The target was an FAD-binding domain-containing protein from Streptomyces, possibly a single domain of it, with the sequence: MDVRYDLGDDHRLVGTLCPDMKLTLGRPGPDVVTAVTRSADLLREGCGFLHDLVDRAEAGDAAAAWTGRVNTVTARTDRVDVDALLIRPDGLVAWALPTGRDLDATTLVRALNTWFGQPA

The starting binder was a nanobody (VHH) of 118 residues: QVQLQESGGGLVQAGGSLRLSCTTSGFTSSIYALSWFRQAPGEEREFVGRIFVSDGFTRYADSVKGRFTISRDNAKNTFYLQMNSLKTEDTAVYYCAAYDSYTKRYYWGQGTQVTVSS

The site on the target consisted mostly of loops and was rich in charge. One stretch ran from Leu53 through Val54, Asp55 and Arg56 into a helix bearing Ala57, Glu58 and Asp61. A second included the strand residues Arg76 and Asp83, with Thr77, Asp78 and Val80 in the loop between them. Arg27 and the loop from Thr99 to Asp102 completed the surface.

All structures and outcomes described here came from computation, and no affinity was measured. Residues are numbered sequentially along each chain, without an antibody numbering scheme. Each mutant was compared with the reference, the best design up to that point. The first reference was the starting nanobody, which could not be placed on the target with confidence.

Y32F, in the binder's CDR1, was predicted to be neutral. The replacement removed a hydroxyl group and kept the aromatic ring, and Phe32 only grazed target Val54 and Asp55. The hydroxyl apparently mattered little in this setting, and the starting design remained the reference.

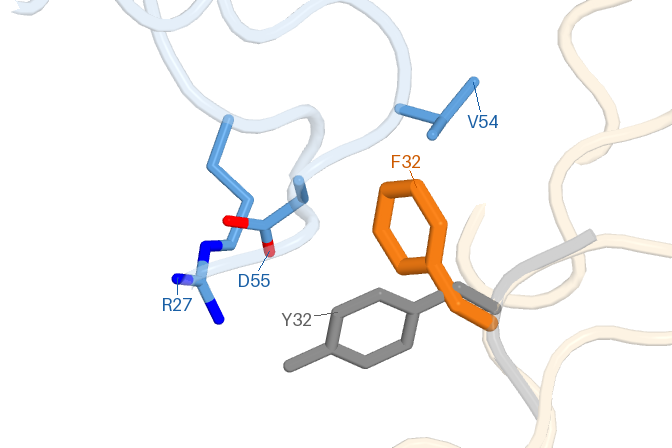
Y32F beside target Arg27, Val54 and Asp55, with the old side chain in gray, the new one in orange and target residues in blue. Each close-up shows one of several predicted models, with close polar atoms joined by dashes; the description keeps to bonds found in a majority of the models.

Y106S, in CDR3, was predicted to be deleterious. Serine retained a hydroxyl but lost the ring and most of the reach of tyrosine. Neither design had a reliable binding geometry, so the loss could not be traced to a particular contact.

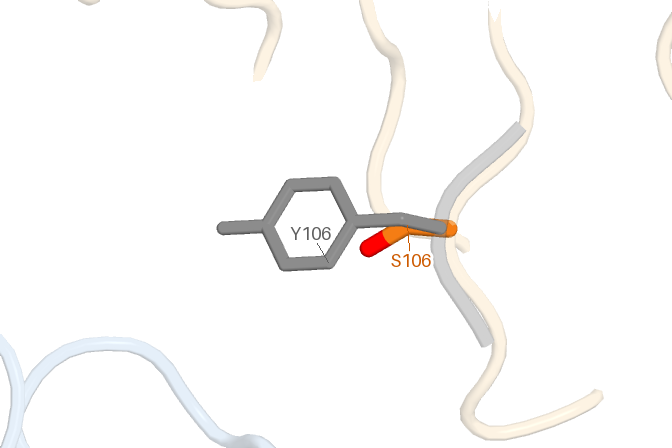
Y106S, with the old binder laid onto the new pose and no target residue near enough to draw.

For Y106A, the prediction was also deleterious. Only a methyl group remained of the side chain, and the placement of the binder stayed uncertain. Since a small polar and a small nonpolar residue both fell short, the size or aromatic surface of Tyr106 seemed to matter.

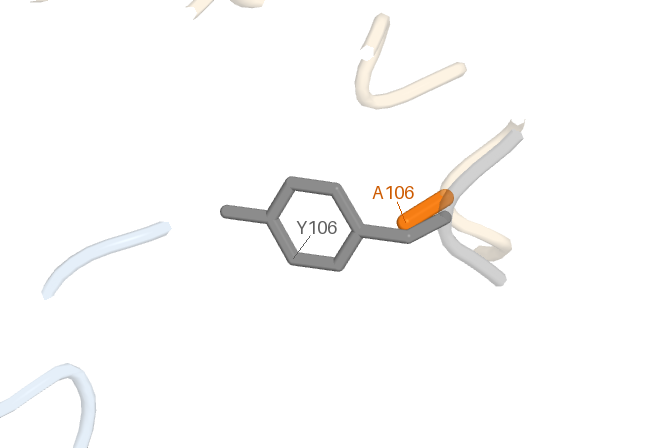
Y106A, with the old binder superimposed on the new pose and no target residue within drawing range.

Y106N was likewise predicted to be deleterious. Asparagine can both donate and accept hydrogen bonds, but it is shorter than tyrosine and offers far less surface for packing. No dependable complex emerged, and the result suggested that polar groups alone could not stand in for the ring.

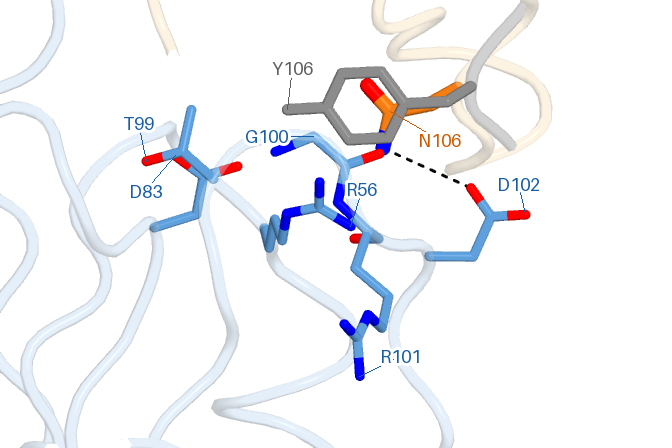
Y106N with target Arg56, Asp83 and the loop from Thr99 to Asp102.

The combination R50L+D55Q+Y99Q was predicted to be deleterious. It removed a positive and a negative charge from the binder's CDR2 and an aromatic ring from CDR3. With three simultaneous changes and no trustworthy pose, the cost could not be assigned to any one of them.

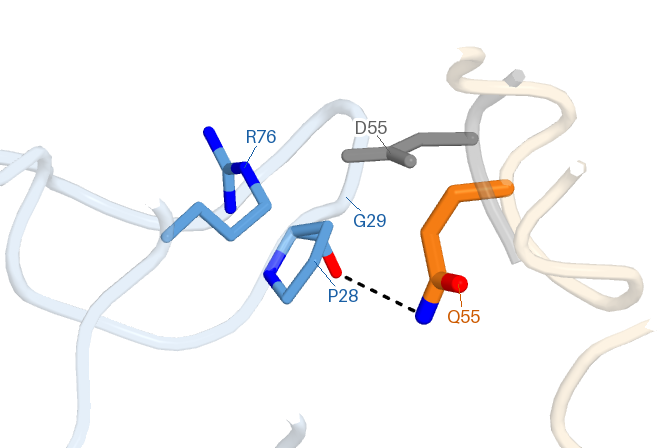
The binder's D55Q replacement with target Pro28, Gly29 and Arg76.

Y106E had a deleterious predicted effect. A flexible, negatively charged side chain took the place of the phenol, and the binding mode again went unresolved. Serine, alanine, asparagine and glutamate differ widely in chemistry, so the loss of tyrosine itself was the simplest explanation for their shared outcome.

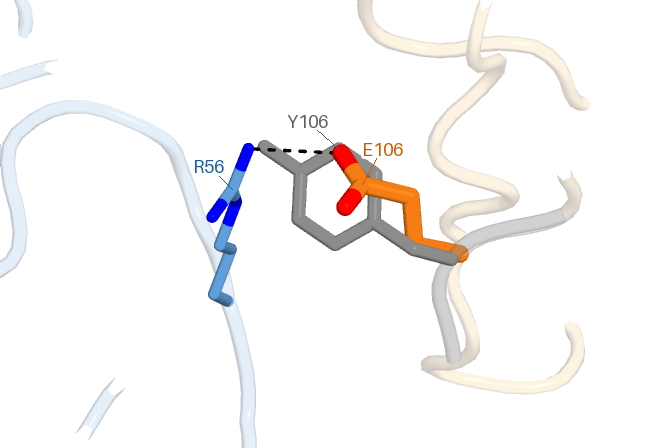
Y106E with target Arg56, the old binder laid onto the new pose.

D55L, in the binder's CDR2, was predicted to be deleterious. Leucine branches much as aspartate does, but it is hydrophobic and cannot pair with a charge. This single replacement hinted that the carboxylate was useful, although the modelled complexes were too uncertain to identify a partner.

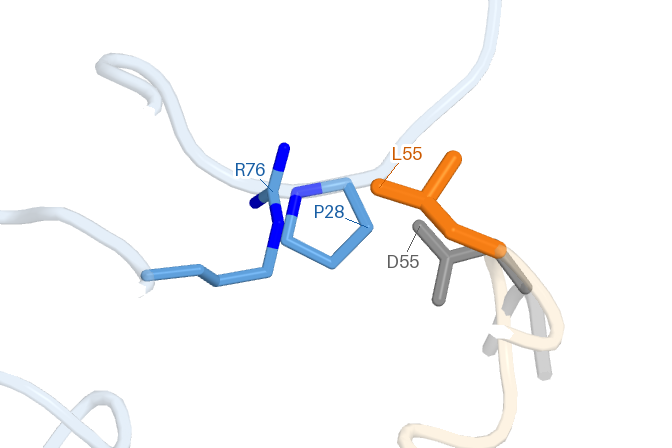
The binder's D55L replacement with target Pro28 and Arg76.

F57Y+Y99F+Y106R came out as deleterious in the prediction. The mutant added a hydroxyl in CDR2, removed one in CDR3 and put a long cation at position 106. The result agreed with the earlier losses of Tyr106, but that replacement was not isolated, and there were no reliable contacts to interpret.

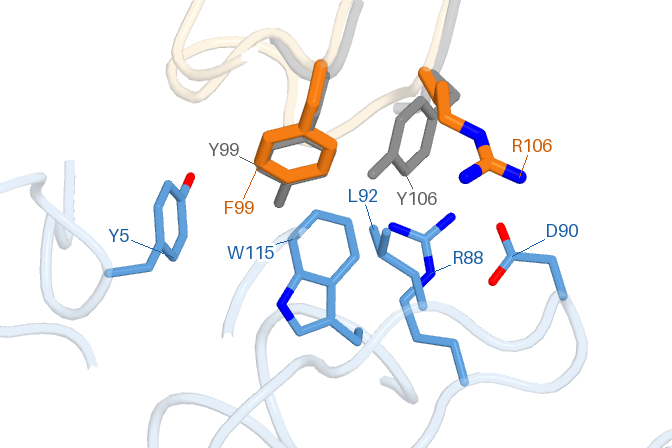
Y106R and Y99F with target Tyr5, Arg88, Asp90, Leu92 and Trp115, the old binder laid onto the new pose.

R50L+Y99F+R105Q was predicted to be deleterious as well. It stripped two positive charges and the Tyr99 hydroxyl from the binder. Losing arginines could plausibly hurt at a site with so many carboxylates, but without a settled pose this remained conjecture.

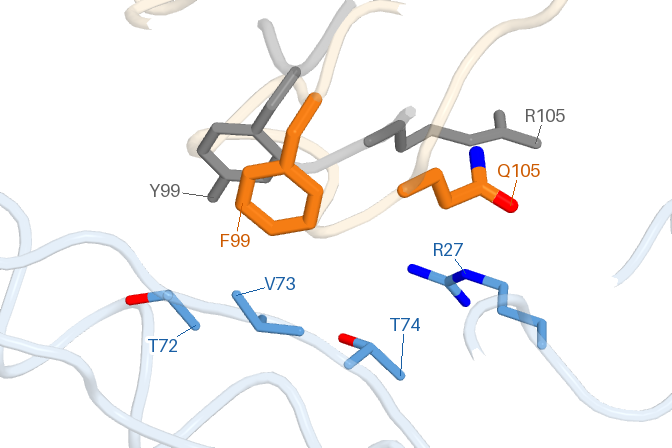
Y99F and R105Q with target Arg27, Thr72, Val73 and Thr74, the old binder superimposed on the new pose.

D100S, in CDR3, was predicted to be beneficial, and the mutant became the reference. The binder could now be placed with confidence, yet Ser100 made no persistent contact with the target, so direct interactions did not explain the gain. Removing the negative charge may have eased repulsion from acidic target residues, or it may have changed the preferred shape of CDR3.

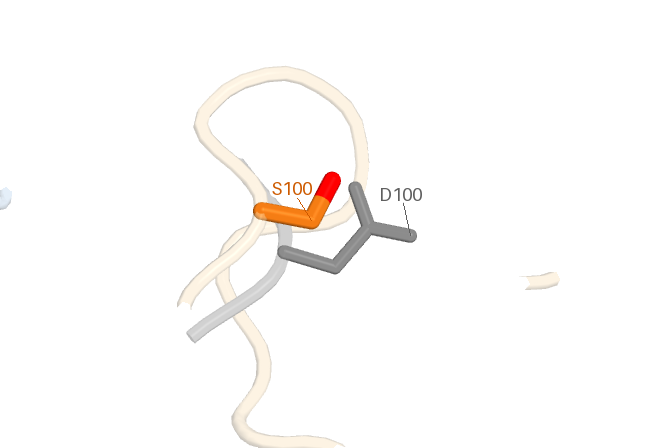
D100S, with no target residue close enough to be shown.

On this Ser100 background, Y99H was predicted to be strongly deleterious. In the reference, binder Tyr99 lay against target Arg56 and formed hydrogen bonds with both Arg56 and Glu58. With histidine there, the complex was no longer well defined. The shorter imidazole probably could not both cover the arginine and reach the polar partners of the tyrosine.

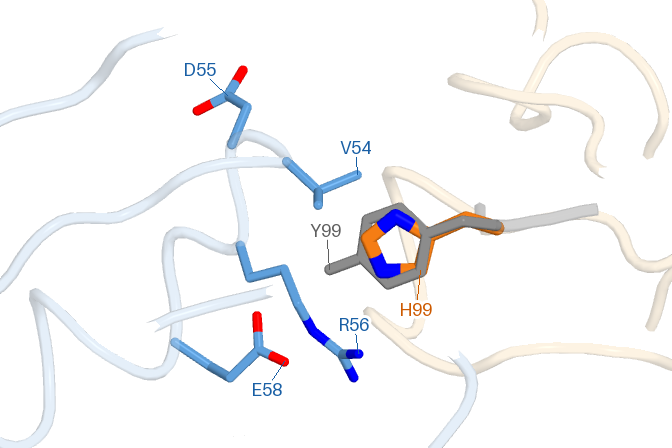
Y99H with target Val54, Asp55, Arg56 and Glu58.

Y32H was predicted to be strongly beneficial and was carried forward with D100S. Binder Tyr32 had rested against target Val54 and Asp55. His32 kept the packing against Asp55 and formed a hydrogen bond to the backbone of Val54. Since phenylalanine had made little difference in the starting design, a more compact side chain may have fitted this target loop better than a six-membered ring. The comparison did not separate the value of the hydrogen bond from that of the smaller size.

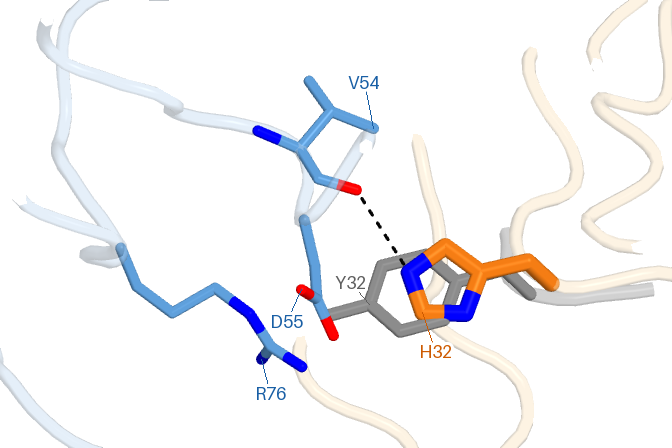
Y32H with target Val54, Asp55 and Arg76.

Against the new reference, H32I+F52D+R105K was predicted to be deleterious. Ile32 lost the backbone hydrogen bond and only brushed target Val54 and Asp55. In CDR2, Phe52 had packed against target Val54 and Arg76, whereas Asp52 formed a salt bridge with Arg76 and gave up that packing. In CDR3, Lys105 still touched target Asp102 but lacked the salt bridge made by arginine.

The effects spread beyond the replaced residues. Binder Phe47 gained contact with target Asp81, and binder Tyr106 with target Thr99, while binder Arg50 lost its hydrogen bond to Thr99. An ion pair must repay the cost of shedding water, and the new one may have been poor compensation for what was lost, although no single replacement could be blamed.

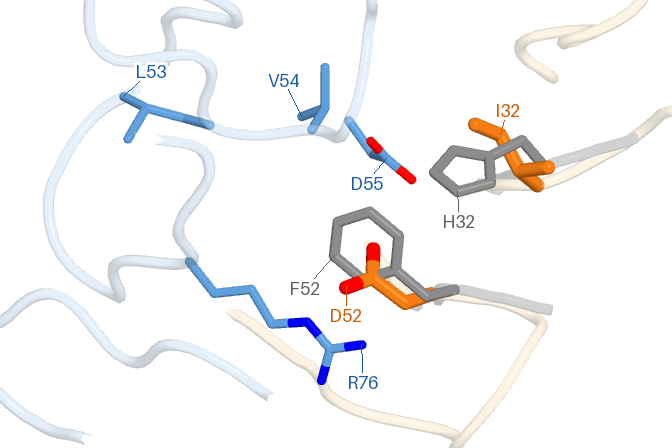
H32I and F52D with target Leu53, Val54, Asp55 and Arg76.

For S54E+Y99D+R105D, the predicted effect was strongly deleterious. In the reference, binder Ser54 made only glancing contact with target Pro28, but Tyr99 engaged target Arg56 and Glu58, and Arg105 paired with target Asp102. The mutant had no credible pose. It introduced three carboxylates, two at positions that had faced acidic residues, so repulsion probably compounded the loss of the CDR3 contacts.

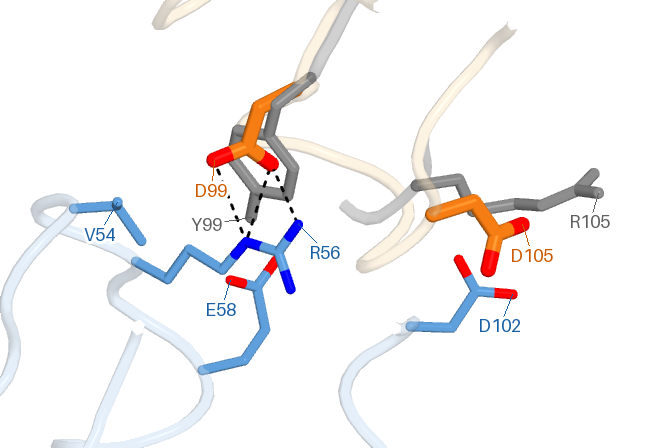
Y99D and R105D with target Val54, Arg56, Glu58 and Asp102.

Y99D+R105Y+Y106W was also predicted to be strongly deleterious. Along with Tyr99 and Arg105, it replaced Tyr106, which in the reference formed a hydrogen bond to target Asp83, lay against Gly100 and Arg101, and bonded through its own backbone to Asp102. That mix of reach and flat surface offered a likely reason for the earlier results at position 106. Tryptophan is aromatic but bulkier and lacks the hydroxyl. Its own effect could not be judged, because three contacting residues changed together and the binder lost its defined position.

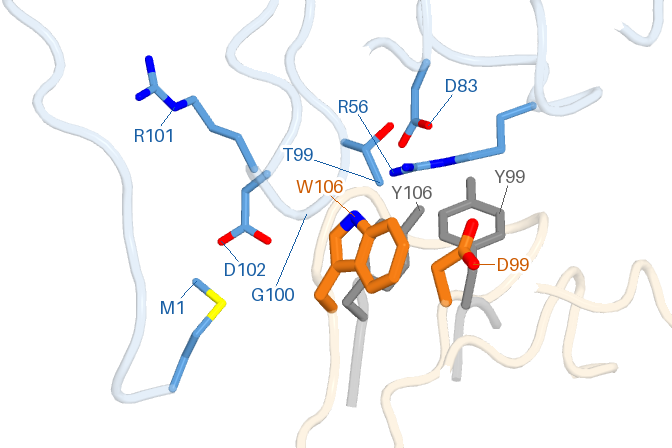
Y106W and Y99D with target Met1, Arg56, Asp83 and the loop from Thr99 to Asp102.

H32I alone was predicted to be neutral, and the reference kept histidine. Ile32 packed against target Asp55 without the hydrogen bond to the Val54 backbone. That bond therefore appeared dispensable, and the gain from Y32H was more plausibly a matter of fit, as both histidine and isoleucine are smaller than tyrosine. The result also suggested that H32I+F52D+R105K had suffered from one or both of its other replacements, or from their combination with Ile32.

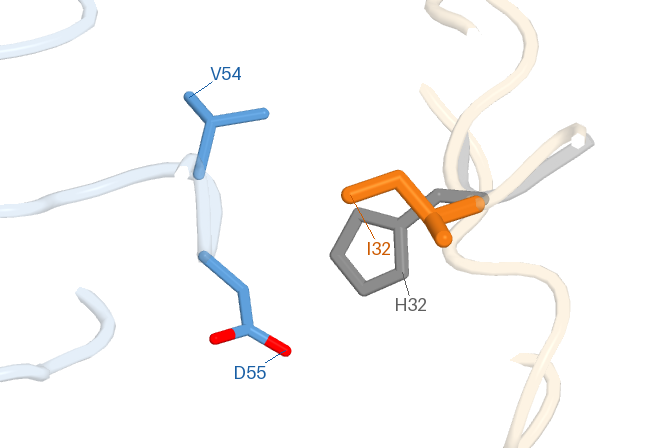
H32I with target Val54 and Asp55.

A33L+G56D+K104R was predicted to be beneficial, and all three replacements were retained. In CDR1, Ala33 had scarcely reached target Val54, whereas the longer Leu33 packed against it, matching one aliphatic side chain with another. In CDR3, Arg104 preserved the contact that lysine had made with target Glu58 and added a salt bridge to Asp61, about one helical turn away. Binder Asp56, in CDR2, had no consistent contact with the target, like the glycine before it. Binder His32 also gained a hydrogen bond to the backbone of target Asp55. The added packing and ion pair were plausible sources of the improvement, but none of the replacements was tested alone.

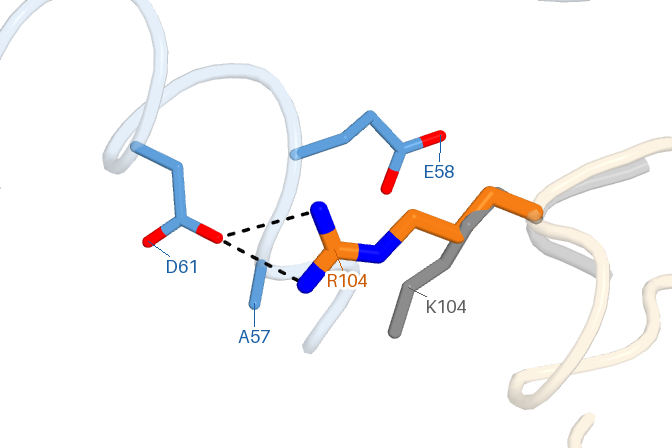
K104R with target Ala57, Glu58 and Asp61.

This mutant was the best design overall. It carried Y32H+A33L+G56D+D100S+K104R, had a confidently modelled interface and was predicted to be far better than the starting nanobody. Its sequence was: QVQLQESGGGLVQAGGSLRLSCTTSGFTSSIHLLSWFRQAPGEEREFVGRIFVSDDFTRYADSVKGRFTISRDNAKNTFYLQMNSLKTEDTAVYYCAAYSSYTRRYYWGQGTQVTVSS

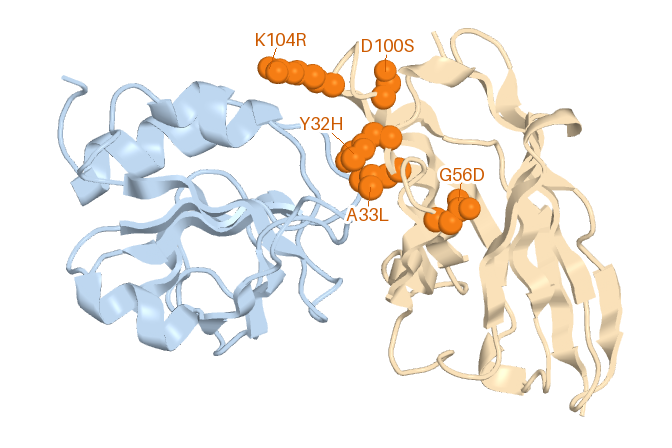
The whole final complex, with the target in pale blue, the binder in pale orange and the side chains that differ from the start as orange spheres.

Taken together, the predictions favored a binder that combined aromatic packing with charges matched to their local partners. In CDR3 they favored tyrosine at position 99, against target Arg56 and Glu58, and at position 106, reaching target Asp83 and covering Gly100 and Arg101. Arginines at 104 and 105 met target Asp61 and Asp102, respectively, and serine was preferred to aspartate at binder position 100. In CDR1 they favored a medium-sized residue at 32, either histidine or isoleucine, and the best design placed Leu33 against target Val54.

In CDR2 of that design, Phe52, Phe57 and Asp55 gathered around target Arg76, and the salt bridge from Asp55 offered a likely explanation for the cost of D55L. Binder Arg50 touched target Val54 and bonded to Thr99, binder Ser54 bonded to target Arg27, and binder Arg59 engaged target Asp78 and the Thr77 backbone. The framework residues Phe37, Phe47 and Trp108 covered the target patch formed by Val80, Thr99 and Gly100. Apart from Asp55, these binder residues were never varied singly, so their importance was inferred mainly from the modelled contacts.

The predictions disfavored replacing either of these CDR3 tyrosines or putting leucine in place of binder Asp55. They also went against combinations that traded Phe52 for a charge, removed Arg50 or Arg105, or placed carboxylates in CDR3 opposite the target's own acidic residues.